Stepwise Mutation of a Minibinder Against a Cytochrome P460 Family Protein

The target was a cytochrome P460 family protein from an unclassified Paraburkholderia, possibly a single domain of it: MVLLLSAASQAAIAGGESPIYGVTIPQGYREWQMIAPAAEAAPLDELRVVLGNPLAIKAIKNATQPFPDGTILVKLAYKKKQSDDFAPATVPGEPTTVQVMVKDSRRYASTGGWGFGRFINGVPADLAQHQTCFACHAARVKDRDYVFTRYAP

The starting design was a 66-residue minibinder: DDDDEEDFEEALEELRSQLKKRGVKISDADVRKLLEAYLEFAEDHGLESDNFFATLAKQFKENANL

The site had two parts. A target helix running from L127 to R140 met the binder's second and third helices and the loop between them, while nearby target strands and loops, including P43, L44 and K75, received the binder's C-terminal end. All structures and binding effects described here were predicted by computation, and none was measured. Each step mutated the current lead, meaning the best design so far, and was compared with it.

For predicted binding, the first step, L34V/L47E, was harmful. Binder L34, on the second helix, had rested against target A135, C136 and A139, and L47, in the following loop, against target Q131. The variant could not be placed on the target with confidence. A shorter side chain at one position and a charge at the other may each have weakened nonpolar packing, but their effects could not be separated. The starting design remained the current lead.

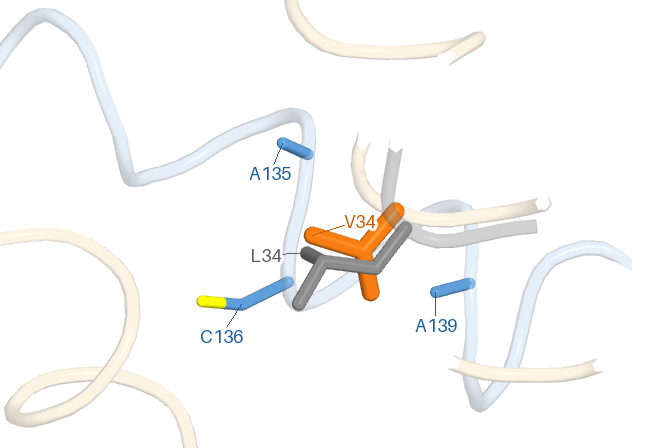
L34V beside target A135, C136 and A139, with the old side chain in gray, the new one in orange and target residues in blue. The close-ups each come from a single predicted structure, whose polar contacts are dashed; a bond that most other predictions lack is treated as absent in the text.

With F41L/F60L/E62A/N65P, predicted binding deteriorated. Binder F41, on the second helix, had lain among target I20, Y21, T111, Q131 and F134. On the third helix, F60 had met target C136 and R140, E62 had met L44, and N65 had grazed K75. No reliable pose emerged. Removing aromatic rings and putting proline into a helix were both plausible causes, and the mutations were dropped.

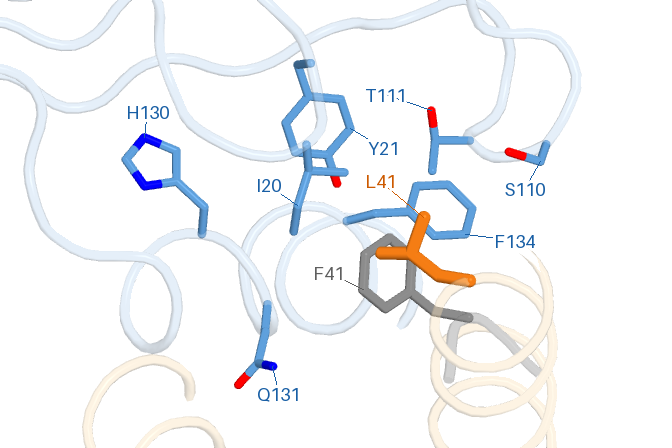
F41L among target I20, Y21, T111, Q131 and F134.

F41S/F52Y/Q59P/F60E was a predicted loss for binding. Besides replacing F41 and F60 with polar residues, it altered the binder's loop residue F52, which had touched target A128 and Q131, and its third-helix residue Q59, which had touched Q129 and T132. The binding mode became uncertain. Proline lacks the amide hydrogen a helix needs, so the damage may have involved the fold as well as the contact surface.

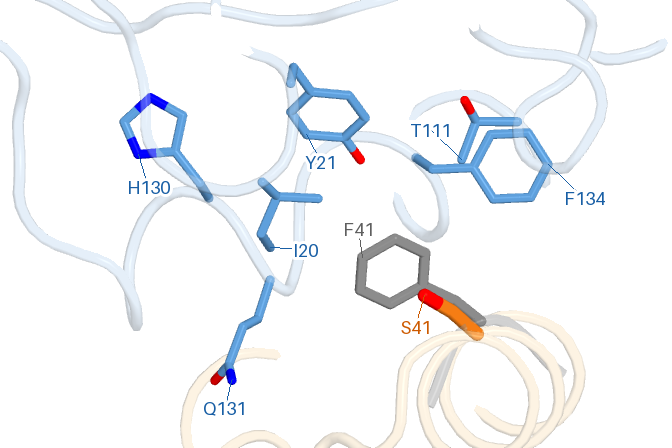
F41S near target I20, Y21, Q131 and F134, with the variant laid onto the earlier pose.

The next step introduced A37E/F52N/N65K/L66Q, and the predicted outcome was an improvement. On the binder's second helix, E37 kept alanine's contact with target A135 and reached A138. N52 stayed against target A128 but left Q131, and K65 lay against target E40 where asparagine had brushed K75. Terminal L66 had packed against target V50, K75, V100 and M101 and made a backbone hydrogen bond to F148, whereas Q66 rested on K75 and F148.

Elsewhere, binder E48 gained a backbone hydrogen bond to target Q131, T55 met Q129, and Q59 hydrogen-bonded to T132, although K61 left P43. More polar side chains apparently suited these parts of the site, but no single mutation could be credited. All four entered the current lead.

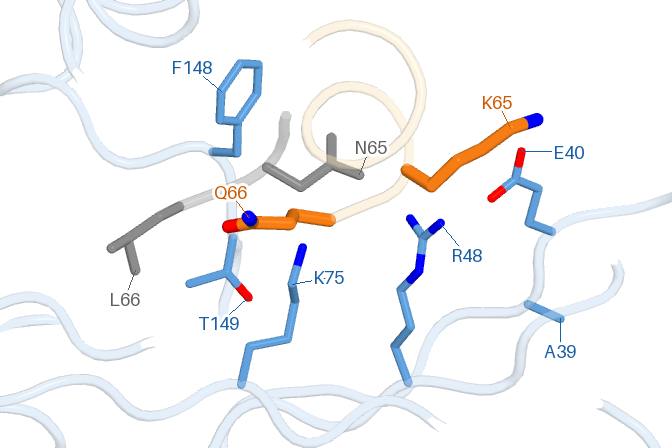
L66Q and N65K near target E40, R48, K75 and F148, with the old binder laid onto the new pose.

In the modelled complex, F41H was very harmful to binding. The binder no longer had a dependable pose, and this time the substitution stood alone. Histidine is aromatic but smaller and more polar than phenylalanine, which suggested that the pocket around target I20, Y21 and F134 needed a large nonpolar ring. F41 was retained.

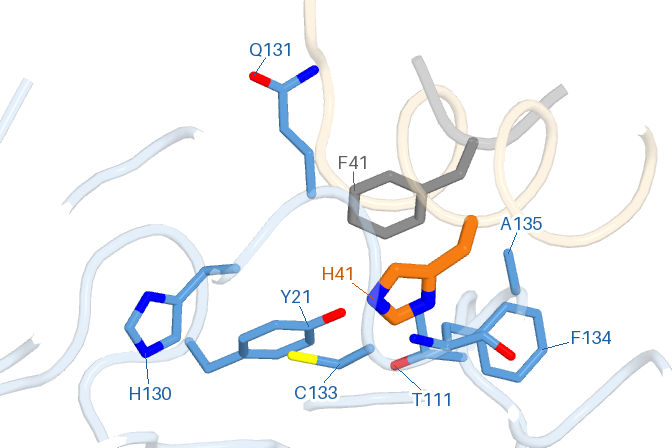
F41H near target Y21, T111, Q131 and F134, with the variant laid onto the earlier pose.

Predicted binding also deteriorated with D30S. Binder D30, on the second helix, had made no persistent contact with the target, yet the serine variant could not be confidently positioned. The contacts did not explain this result, and D30 stayed.

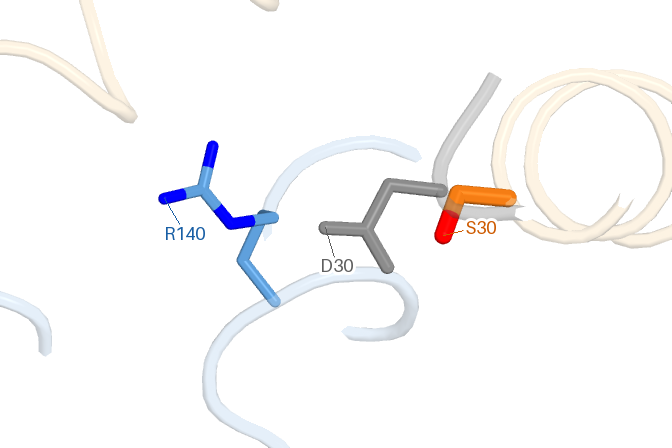
D30S near target R140.

L56I counted as a loss for computed binding. Both side chains, on the binder's third helix, lay against target T132, but in the variant binder K58 came close to the similarly charged target R118. Isoleucine branches nearer the backbone than leucine and may have shifted the helix toward that repulsion. Leucine was kept.

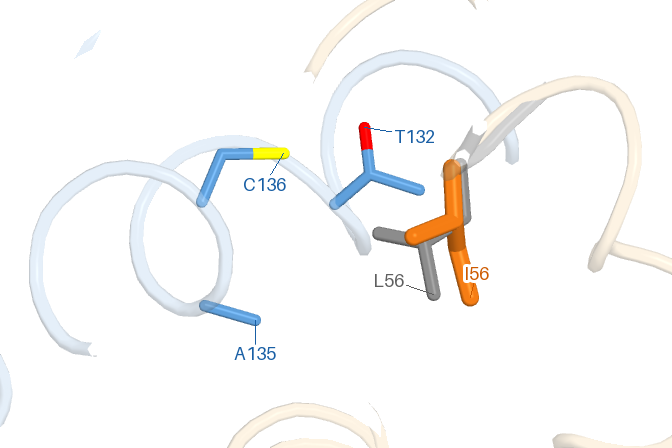
L56I beside target T132, A135 and C136.

The binder then received Y38F, and the predicted result was a steep decline. Y38, on its second helix, had packed against target Q131 and T132, and the variant had no trustworthy pose. Because only a hydroxyl was removed, that group probably mattered, perhaps as a hydrogen-bonding partner for these polar neighbors.

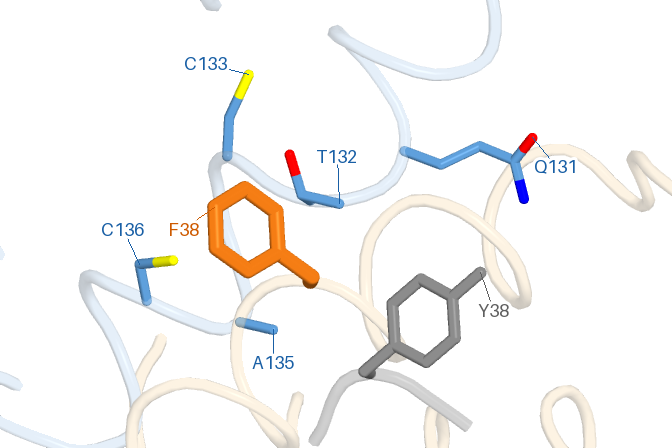
Y38F near target Q131 and T132, with the variant laid onto the earlier pose.

For predicted binding, Y38I was highly damaging. Isoleucine offered target Q131 and T132 neither a ring nor a hydroxyl, and again the complex could not be modelled with confidence. Both substitutions suggested that nonpolar bulk was not enough here, and the current lead kept Y38.

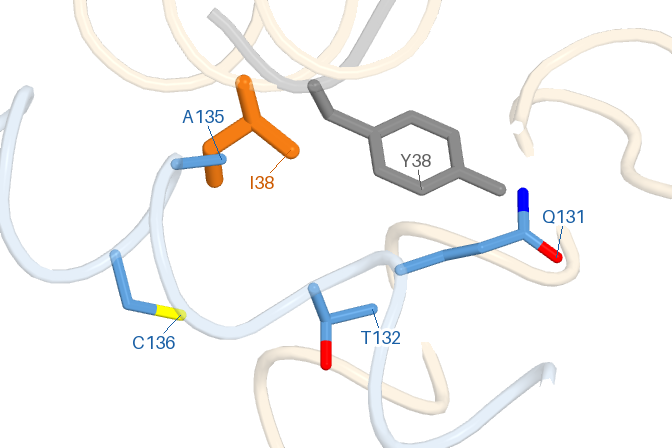
Y38I near target Q131 and T132, with the variant laid onto the earlier pose.

Under F41V/F60A/E62G/N63A, predicted binding deteriorated sharply. In the current lead, binder E62 formed a salt bridge with target R118 and a backbone hydrogen bond to R48, while N63 rested on F148. Shrinking these side chains together with F41 and F60 left no convincing pose. The change at position 41 might have sufficed, but the step could not show this, and it was discarded.

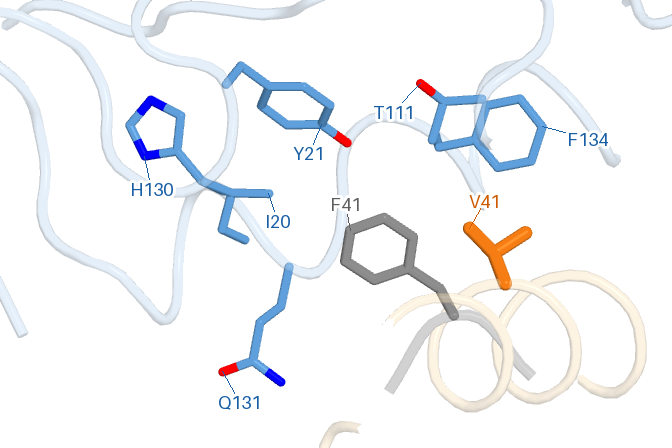
F41V near target I20, Y21, Q131 and F134, with the variant laid onto the earlier pose.

E62I was an expected loss for binding. It removed a binder charge that sat uncomfortably near target E46, but also the partner for target R118, and the variant's placement was unreliable. With target R48 also close by, the attraction of an acidic side chain seemed to outweigh the repulsion. E62 remained.

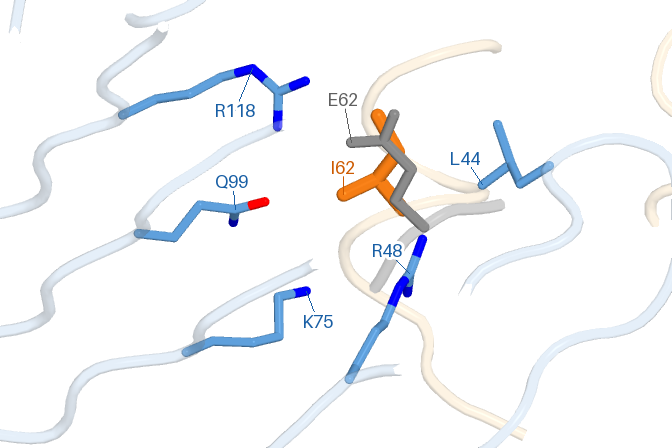
E62I near target R48, K75, Q99 and R118.

Next came K65G, and the computed outcome for binding was an improvement. The lysine at the end of the binder's third helix had lain against target E40, whereas glycine only skimmed A38, A39, E40 and R48. Binder K61 regained target P43, and Q59 moved its hydrogen bond from T132 to R118. Glycine's small size and flexibility may have let the terminus settle against the target strand. G65 joined the current lead.

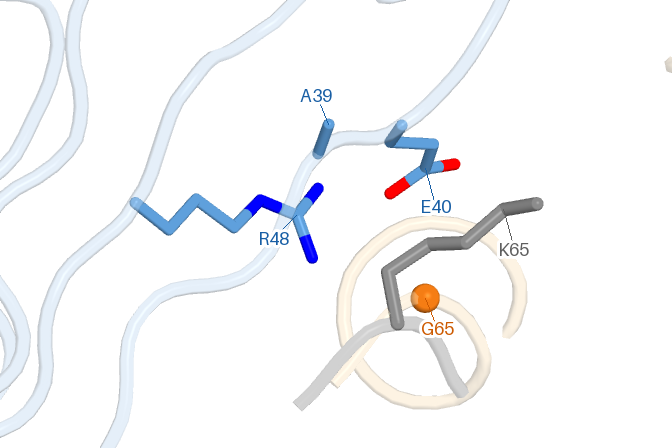
K65G beside target A39, E40 and R48.

For modelled binding, F41I was severely harmful. No credible pose was found, although isoleucine is strongly hydrophobic. Taken with F41H, this implied that the pocket by target Y21 and F134 needed phenylalanine's broad, flat shape as well as its nonpolar character. The combinations containing leucine, serine or valine fitted that reading, and F41 stayed.

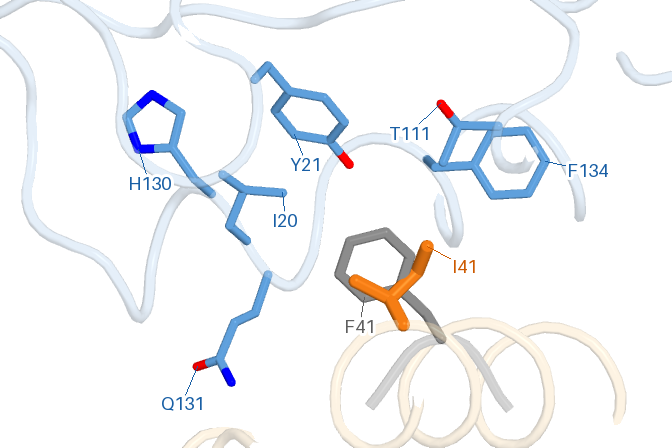
F41I among target I20, Y21, T111, Q131 and F134.

With R22Y, predicted binding improved greatly. Arginine, on the binder's first helix, had had no lasting contact with the target, but tyrosine packed against the loop residue L44. Binder K58 also met L44, while K61 left P43. Binder Q59 gave up its hydrogen bond to target R118 in favor of T132 and the backbone of Q129. The ring probably covered a nonpolar patch that arginine had left unused, and Y22 was carried forward.

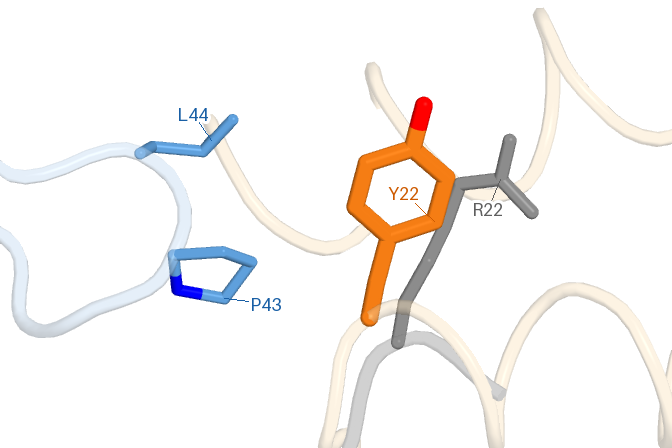
R22Y beside target P43 and L44.

E48Q was essentially binding-neutral in the prediction. This binder loop residue hydrogen-bonded to target Q131 through its backbone both before and after, which likely made the side-chain charge unimportant. A salt bridge appeared between binder D30 and target R140 without clear benefit, and the current lead kept E48.

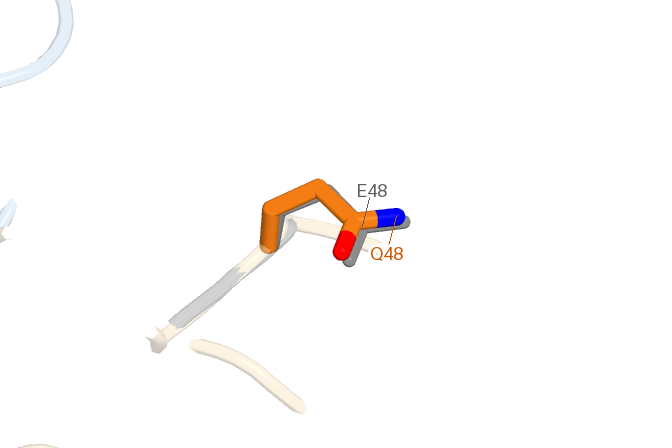
E48Q, with no target residue close enough to be drawn.

The following step made L34Y/E37Q/S49L/N63Q, and the predicted outcome was a large decline. Binder Y34 kept target A135 and C136 but traded A139 for T132. Q37 lost glutamate's salt bridge to target K142 and its contact with A139. In the binder's loop, L49 lacked even serine's light contact with target Q131, and Q63 moved from target F148 to C133 and C136.

Binder Y22 gained target P43 and D30 paired with R140, but F41 lost F134 and N52 lost both its packing and its hydrogen bond at A128. Larger side chains may have pushed the binder out of register along the target helix, though none could be singled out. The set was rejected.

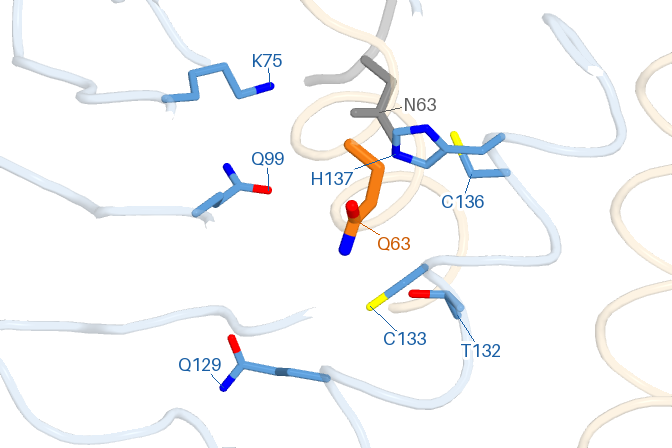
N63Q near target T132, C133, C136 and H137.

For predicted binding, Q59S/E62D was beneficial. Binder S59 kept the hydrogen bond to target T132 while giving up glutamine's contacts with R118 and Q129. D62 left target L44 and sat near the like-charged E46, but it extended glutamate's salt bridging from R118 to R48 and K75. It also hydrogen-bonded to target Q99 and, through its backbone, to K75 as well as R48. Binder N63 gained target C136 and a hydrogen bond to H137, and Y22 reached P43. Shorter side chains plausibly let the third helix sit closer to the basic cluster. The credit belonged to the pair, and both entered the current lead.

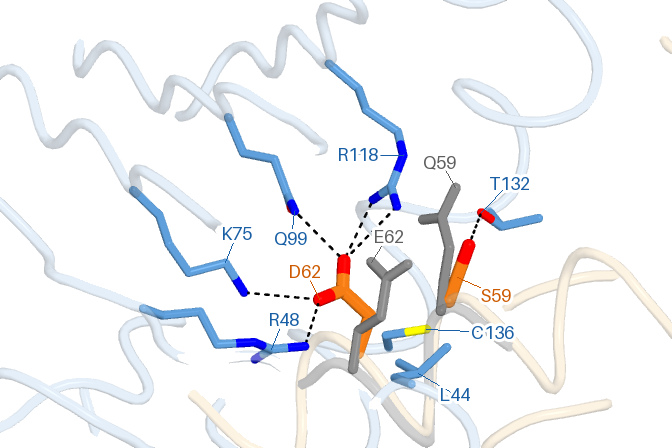
E62D and Q59S near target R48, K75, Q99, R118 and T132.

With E37L, predicted binding held about steady. Leucine gave up the salt bridge to target K142, kept A135 and A138, and added A139. Binder S59 packed against target T132, while T55 lost that contact and N52 lost its hydrogen bond to A128. Nonpolar packing on the alanines may have offset the missing charge pair. E37 was retained.

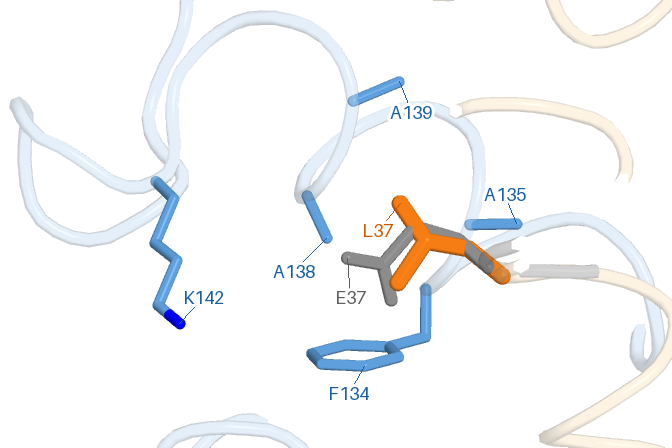
E37L beside target A135, A138, A139 and K142.

The best design overall was the one produced by Q59S/E62D. It differed from the start by R22Y/A37E/F52N/Q59S/E62D/N65G/L66Q, had a confidently modelled interface, and was predicted to bind far better. Its sequence was: DDDDEEDFEEALEELRSQLKKYGVKISDADVRKLLEEYLEFAEDHGLESDNNFATLAKSFKDNAGQ

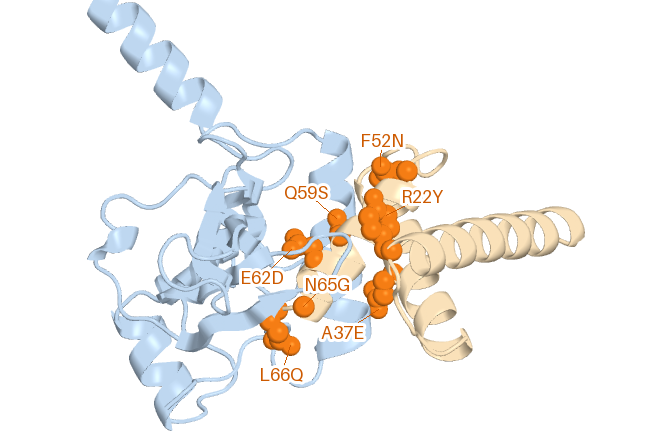
The whole final complex, with the target in pale blue, the binder in pale orange and side chains that differ from the start as orange spheres.

Against this target, the predictions favored two aromatic anchors on the binder's second helix: F41 in the pocket formed by target I20, Y21, T111, Q131 and F134, and Y38, which in the final model hydrogen-bonded to target Q131. They favored another ring, Y22, over the target's P43–L44 loop, and an acid at binder position 62 facing target R48, K75 and R118, best as aspartate alongside S59. Leucine was preferred to isoleucine at position 56, and glycine to lysine at 65. Binder L34 and F60 covered the target helix around C136 and are sensible to keep, although neither was changed alone.

Position 37 accepted glutamate or leucine, and position 48 glutamate or glutamine. The predictions argued against replacing F41 with a smaller or more polar residue, removing the hydroxyl of Y38, making position 62 nonpolar, or assuming that a residue without steady contacts, such as D30, can be changed freely.